# Mutational analysis of a minibinder against a DUF3617 protein

A strand phenylalanine, set among isoleucines and bordered by glutamates, is the most distinctive residue of the binding site on the target, a DUF3617 domain-containing protein from an unclassified Parasphingopyxis. All structures and effects described here were computed, with each design judged at its modelled interface; none was measured.

Target sequence: MRKLAFAALPALALMGCSGGEDVTEPEAAGLEAGEWQMAFYVNEVTGENVTEEIRTEIATELDRELAMDPVCISEEQAAAPDAALFIPREVNSECNFTESSAENGTIEMAGTCGEGANDGGTITISGTYEAASMEAVMTATIRDGGEEFSFAAVVSGERSGECSG

Starting binder, 80 residues in four helices: GKVEKLIKLLEKEKGKSPIAAAILEALIVARIIRENREHHHHDDDDEEFARKLRREAKKKYGFAAALLLAIFLGPFQHHQ

In silico complex, binder last:
């Protein structure tokens, strides 16, 4: 039933009109330019040989409030958003994304990282954005030496003001 | 401190589990970079130090460590 995507849009609008007046398209689904504060939180870790001690160290090292430089989103970027705006720059450079979109309030990325099937990984990012906020789930699977490790993390962002320079 | 604990754990896992070693190396390097930034004046030497440590981790433990380190450091942009 792939031809029902049209019906999904009305269902989305219905969720917005629970009070009867909120049926309007979410104009707040656009992205605002400005300074954005970003946060990153790892919430699930799985893998062969990932012991409870290692999971504890991951959680201890990765606080919700990692040291973050603000992201400056320009008017041009806000008008035509690139999903890469919402991921760490170094991740973007280590991976080749075959899917990458940020439109209609939805963020979708999928890529492969590293070289070869035995050393590297895959990453997906799926989430939503509004005018002044975003939230996405990053899921990564990393392979090394015939072993595999996976995690899920939440990326969140909130516009905090104008870019200072 | 915490880096010393992670180093001991890495020595325990080194040679047994490539993934565990990559994770622990990424955690160690991320902690070192953050502590260096917090205890020193933030300047070009701090950023070159971080780039060197990231290259060393990638050379020693492969793309697994490089990707994990990129994720664990967390900043989405550094000053352009």
């Amino acid at each position: 039933m792939r031809k029902l995507a049209f019906a999904a849009l009305p269902a989305l609008a219905l969720m917005g009109c629970s009070g009867g007046e909120d049926v309007t398209e979410p104009e707040a689904a656009g992205l605002e330019a400005g300074e954005w504060q970003m946060a990153f939180y790892v919430n699930e870790v799985t893998g062969e040989n990932v012991t409870e001690e290692i999971r504890t160290e991951i959680a201890t090292e990765l606080d919700r409030e990692l040291a973050m430089d603000p992201v400056c989103i320009s008017e041009e970027q806000a008008a035509a958003p690139d999903a890469a705006l919402f991921i760490p720059r170094e991740v973007n450079s280590e991976c080749n994304f075959t899917e990458s979109s940020a439109e209609n309030g939805t963020i979708e990325m999928a890529g492969t990282c590293g070289e070869g099937a035995n050393d590297g990984g895959t990453i997906t990012i799926s989430g939503t954005y509004e005018a002044a906020s975003m939230e996405a789930v990053m899921t990564a699977t990393i392979r090394d030496g015939g072993e595999e490790f996976s995690f899920a993390a939440v990326v969140s962002g909130e516009r905090s003001g104008e870019c200072s320079g | 401190g915490k880096v010393e604990k992670l180093i001991k754990l890495l020595e325990k896992e080194k040679g047994k589990s490539p993934i565990a070693a990559a994770i622990l190396e990424a955690l160690i390097v991320a902690r070192i970079i953050r502590e260096n930034r917090e205890h020193h004046h933030h300047d070009d030497d701090d950023e070159e130090f971080a780039r060197k440590l990231r290259r060393e981790a990638k050379k020693k433990y492969g793309f697994a460590a490089a990707l994990l380190l990129a994720i664990f450091l967390g900043p989405f942009q550094h000053h352009q």

A script chose the mutations, all of them in the binder. Each mutant was built on and compared with the incumbent, the best design up to that point.

(1) A20N + L67F + F72W was predicted to be beneficial. In helix 2, Ala20 had only grazed the target, whereas Asn20 hydrogen-bonded to the backbone of target Asn49. In helix 4, Phe67 kept the leucine's partners, Cys113 and Ile142, and added Cys95. Trp72 reached beyond target Leu62 to Phe40, Phe149 and Phe151. Larger rings plausibly filled this hydrophobic surface better, although no mutation was isolated. All three were carried forward.

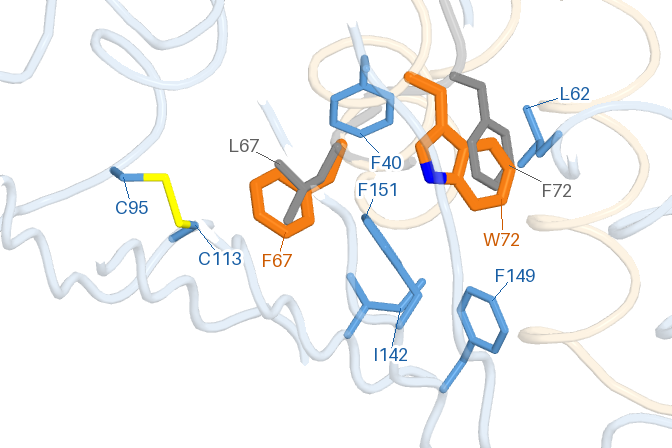
L67F and F72W near target Phe40, Leu62, Cys113, Ile142, Phe149 and Phe151, with old side chains gray, new ones orange and target residues blue. Throughout, dashed lines are the polar contacts of just the one model drawn; the description keeps to bonds found in a majority of the models.

(2) R34K + F67W came out neutral in the prediction. Lys34, in helix 2, preserved the salt bridge to target Glu61 but remained near the like-charged Arg64. Trp67 exchanged target Cys95 for Gly121, Thr122, Ala140 and Thr141. The wider contact brought no net gain, and the incumbent stayed.

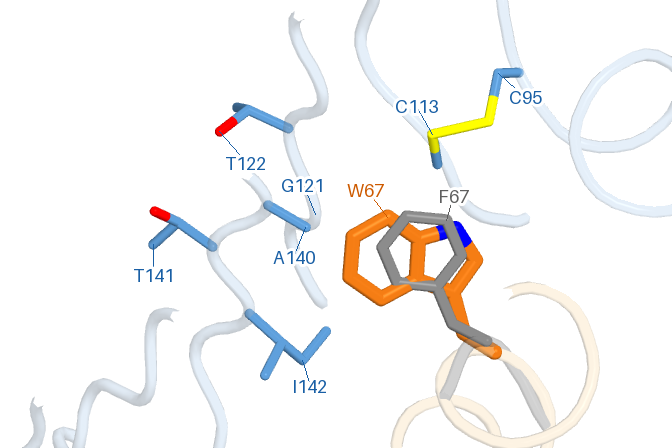
F67W with target Cys95, Cys113, Gly121, Thr122, Ala140, Thr141 and Ile142.

(3) K5E + L27Y was predicted to be strongly deleterious and was discarded. Reversing the charge at position 5 in helix 1 removed a salt bridge to target Glu57. In helix 2, Tyr27 retained target Glu57, Ile58 and Glu61 but lost Leu62. Either an acid facing an acidic helix or a poorly fitting ring could have been responsible.

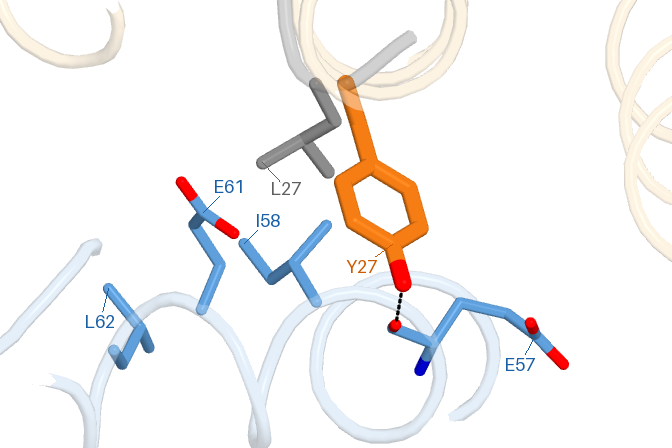
L27Y with target Glu57, Ile58, Glu61 and Leu62.

(4) For F76Y, the predicted effect was neutral. This residue, in the binder's C-terminal loop, still lay against target Met38, Met68, Val71, Ile87 and Pro88, and traded Val155 for Phe86. The pocket apparently tolerated a hydroxyl without rewarding it, so Phe76 remained.

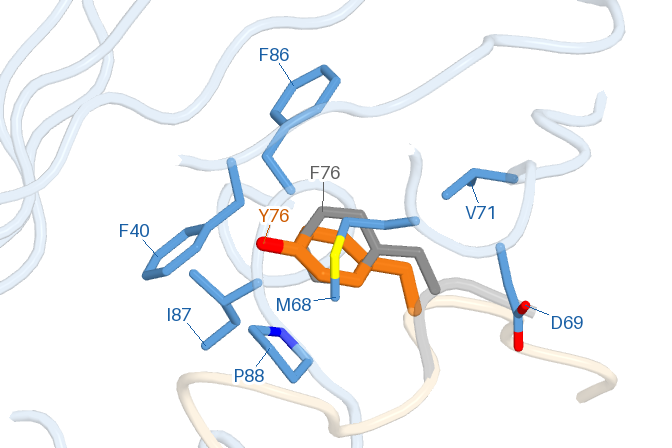
F76Y with target Phe40, Met68, Val71, Phe86, Ile87 and Pro88.

(5) K12A + E13R + L27F was strongly deleterious in the prediction, and the complex could not be modelled reliably. In the incumbent, Lys12 had paired with target Glu53, Glu13 had touched Ile54, and Leu27 had rested against Ile58 and Leu62. The cause was unresolved, although this discarded mutant shared two features with mutant 3: a lost helix 1 lysine and a ring at position 27.

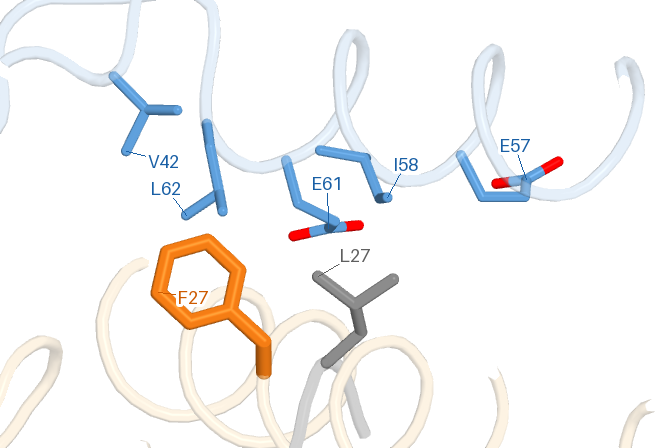
L27F laid onto the earlier design's pose, with target Val42, Glu57, Ile58, Glu61 and Leu62.

(6) A beneficial effect was predicted for K2R + I71T. In helix 1, Lys2 had scarcely reached target Glu61, but the longer Arg2 formed salt bridges with Glu57 and Glu61. In helix 4, Thr71 kept target Met138 and Phe151 while giving up Phe40 and Val91. The charge pairing was the more obvious explanation, but the mutations were not tested apart. Both entered the incumbent.

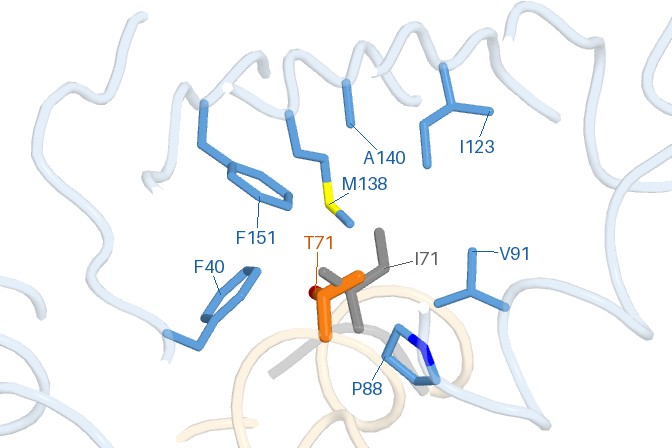
I71T with target Phe40, Val91, Met138 and Phe151.

(7) P18T + L73F + Q77M was predicted to be strongly deleterious. Replacing Pro18, at the start of helix 2, removed its contact with target Asp144. Phe73 in helix 4 met target Glu94, where the leucine had brushed Met68, and Met77 in the loop found no stable partner. The binder shifted, and its Leu24 and Leu27 lost target Ile54 and Glu57, respectively. None of the mutations was kept.

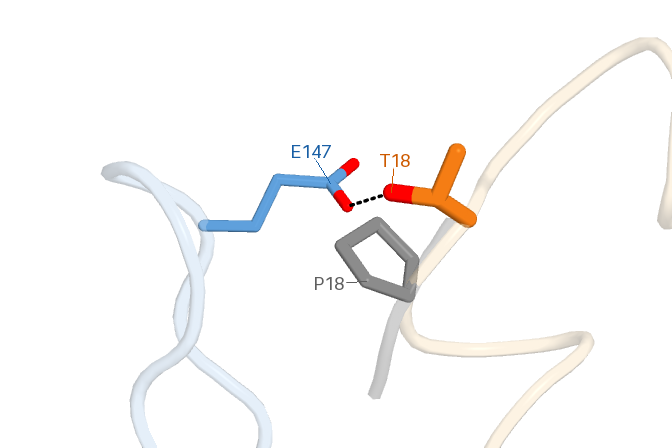
P18T near target Glu147, with the old binder laid onto the new pose.

(8) A70S, on its own, was predicted to be beneficial. Ser70 in helix 4 kept the alanine's contact with target Glu90 and added a hydrogen bond to Glu94, while binder Lys58 gained a salt bridge to Glu90. A small hydroxyl donor appeared well suited to this acidic edge of the site. The mutant became the incumbent.

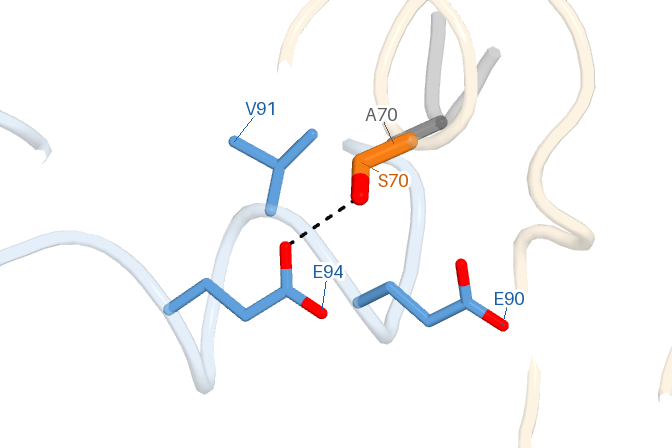
A70S with target Glu90, Val91 and Glu94.

(9) The prediction for L24Y + R54T + F63H was strongly deleterious, with no trustworthy binding orientation. The mutations replaced a helix 2 leucine touching target Ile54, a helix 3 arginine paired with Glu90, and a helix 4 phenylalanine lying over Cys113, Gly114 and Asp119 to Gly121. Their contributions could not be separated, and the incumbent stood.

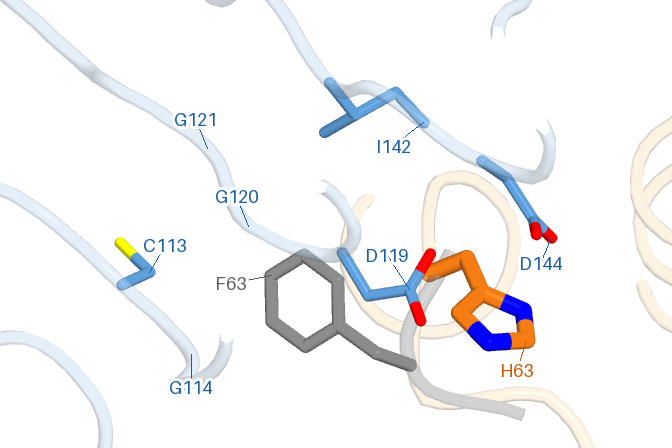
F63H laid onto the earlier design's pose, with target Cys113, Gly114, Asp119, Gly120 and Gly121.

(10) E35D + H78K was predicted to be deleterious and was dropped. Neither acid at position 35 in helix 2 engaged the target consistently. His78 in the loop had leaned on target Arg89, whereas Lys78 made no lasting contact, perhaps because of charge repulsion. Binder Lys58 also lost its salt bridges to Glu90 and Glu94.

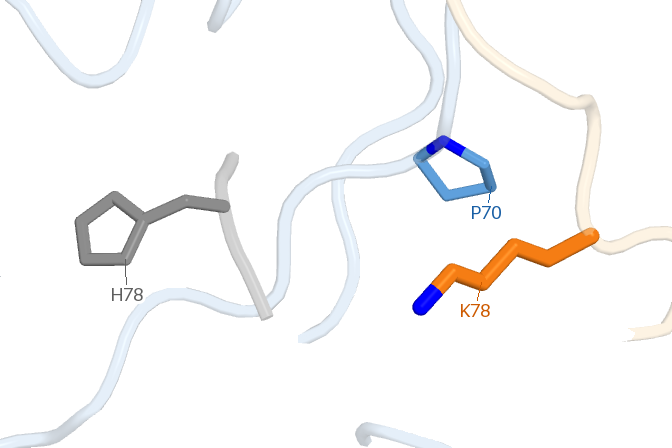
H78K near target Pro70, with the old binder laid onto the new pose.

(11) F63W + Q77W likewise had a deleterious predicted effect. Trp63 kept the phenylalanine's contacts and added target Ile142. Trp77 left target Val71 for Phe40, Met68, Ile87, Pro88, Met138 and Val155, much of it the pocket used by binder Phe76. Binder Arg54 and Lys58 lost their salt bridges to Glu90, though Arg51 gained one. The extra bulk may have disturbed the existing fit, and it was not retained.

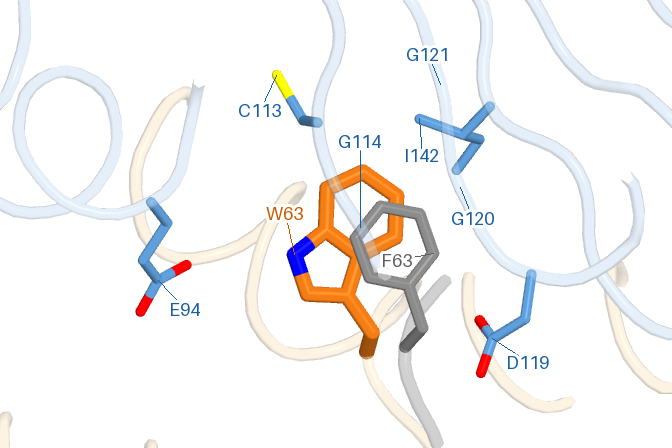
F63W with target Cys113, Gly114, Asp119, Gly120, Gly121 and Ile142.

(12) R34Q was predicted to be neutral. Arg34 had hydrogen-bonded to the backbone of target Glu61, whereas Gln34 only skimmed Arg64. Together with mutant 2, this suggested that the position contributed little. The incumbent was unchanged.

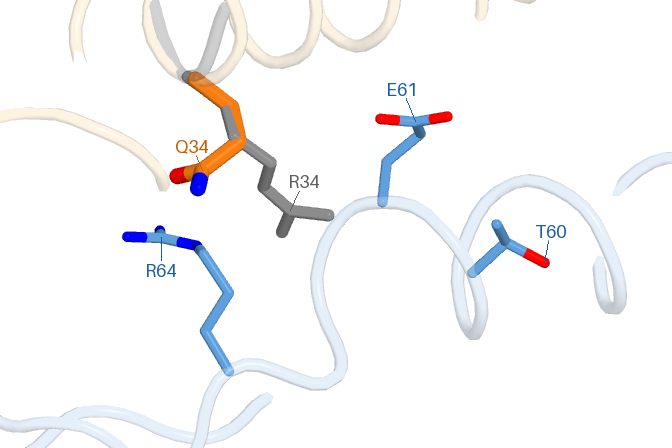
R34Q with target Thr60, Glu61 and Arg64.

(13) A strongly deleterious effect was predicted for S70A + Q77I. Ala70 still touched target Glu90 and Glu94 but could not supply the serine's hydrogen bond, and Ile77 lost the glutamine's contact with Val71. The binder moved on the target. The loss was consistent with mutant 8, although Q77I may have added to it. The incumbent was retained.

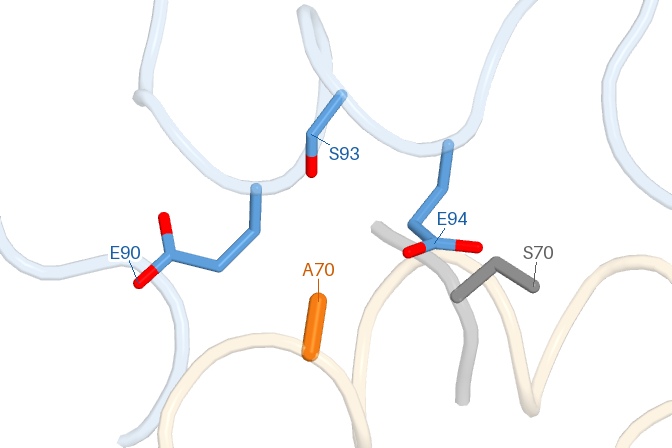
S70A with target Glu90, Ser93 and Glu94, with the old binder laid onto the new pose.

(14) F67W + S70D + W72K was predicted to be strongly deleterious and was rejected. As the binder shifted, Trp67 lost target Cys113 and Ile142 and met Met138 and Ala153. Asp70 lost the hydrogen bond to Glu94 and put a negative charge beside Glu90. Lys72 left the target's phenylalanine cluster for Leu66 and the Glu61 backbone. Since F67W had been tolerated in mutant 2, the new charges were the likelier causes.

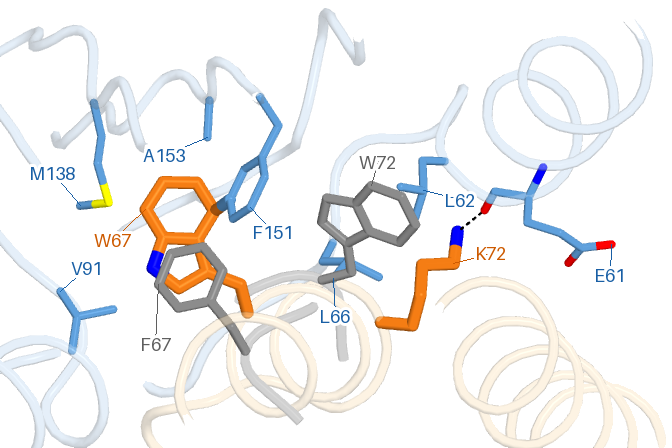
F67W and W72K near target Glu61, Leu62, Leu66, Met138, Phe151 and Ala153, with the old binder laid onto the new pose.

(15) E13Y proved neutral in the prediction. Glu13 in helix 1 had hardly touched target Ile54, whereas Tyr13 lay against it and hydrogen-bonded to Thr51 and Glu53. Binder Phe63 and Ala64 lost target Asp119 and Asp144, respectively, which possibly offset the gain. The incumbent stayed.

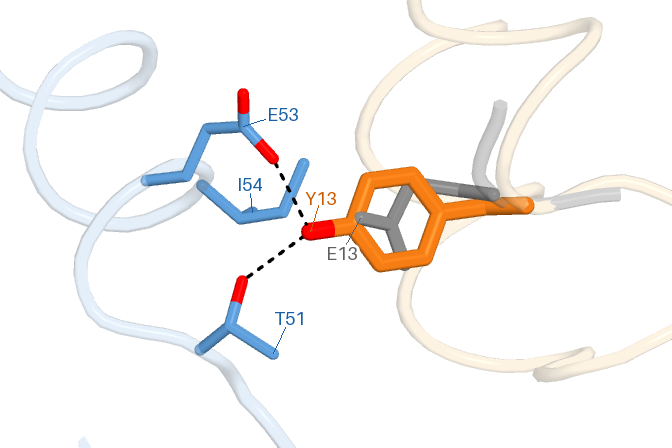
E13Y with target Thr51, Glu53 and Ile54.

The best design overall was mutant 8, carrying K2R + A20N + L67F + A70S + I71T + F72W. Its interface was modelled with confidence and was predicted to be much better than that of the starting binder.

Final sequence: GRVEKLIKLLEKEKGKSPINAAILEALIVARIIRENREHHHHDDDDEEFARKLRREAKKKYGFAAAFLLSTWLGPFQHHQ

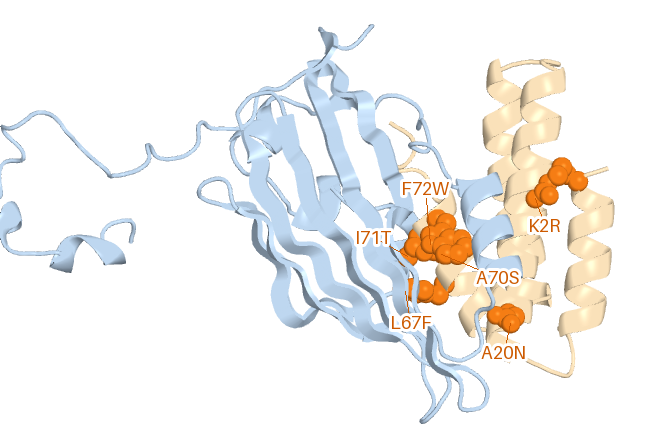
The final complex, with the target pale blue, the binder pale orange and side chains that differ from the start as orange spheres.

The predictions favored a hydrophobic center with polar edges. Binder Phe67, Leu68 and Trp72 covered the target surface around Ile142, Phe149 and Phe151, while Phe63 lay over the glycine-rich patch and Phe76 filled the Met68 pocket, which also accepted tyrosine. Aliphatic Ile19, Ile23, Leu24 and Leu27 extended this core to target Ile54, Ile58 and Leu62. At the edges, the favored design placed basic residues at binder positions 2, 5, 12 and 31 against target Glu53, Glu57 and Glu61, and at 54 and 58 against Glu90 and Glu94. Asn20 bonded to the target backbone, and serine at 70 was the only benefit shown in isolation. Glutamine at 34 and tyrosine at 13 made little difference.

The changes to avoid were inferred from combined mutations and so were less certain: acids at binder positions 5 or 70, rings at 27, lysine at 72 or 78, replacement of Phe63, and hydrophobic substitutes for Gln77. Additional contacts alone did not ensure a better prediction.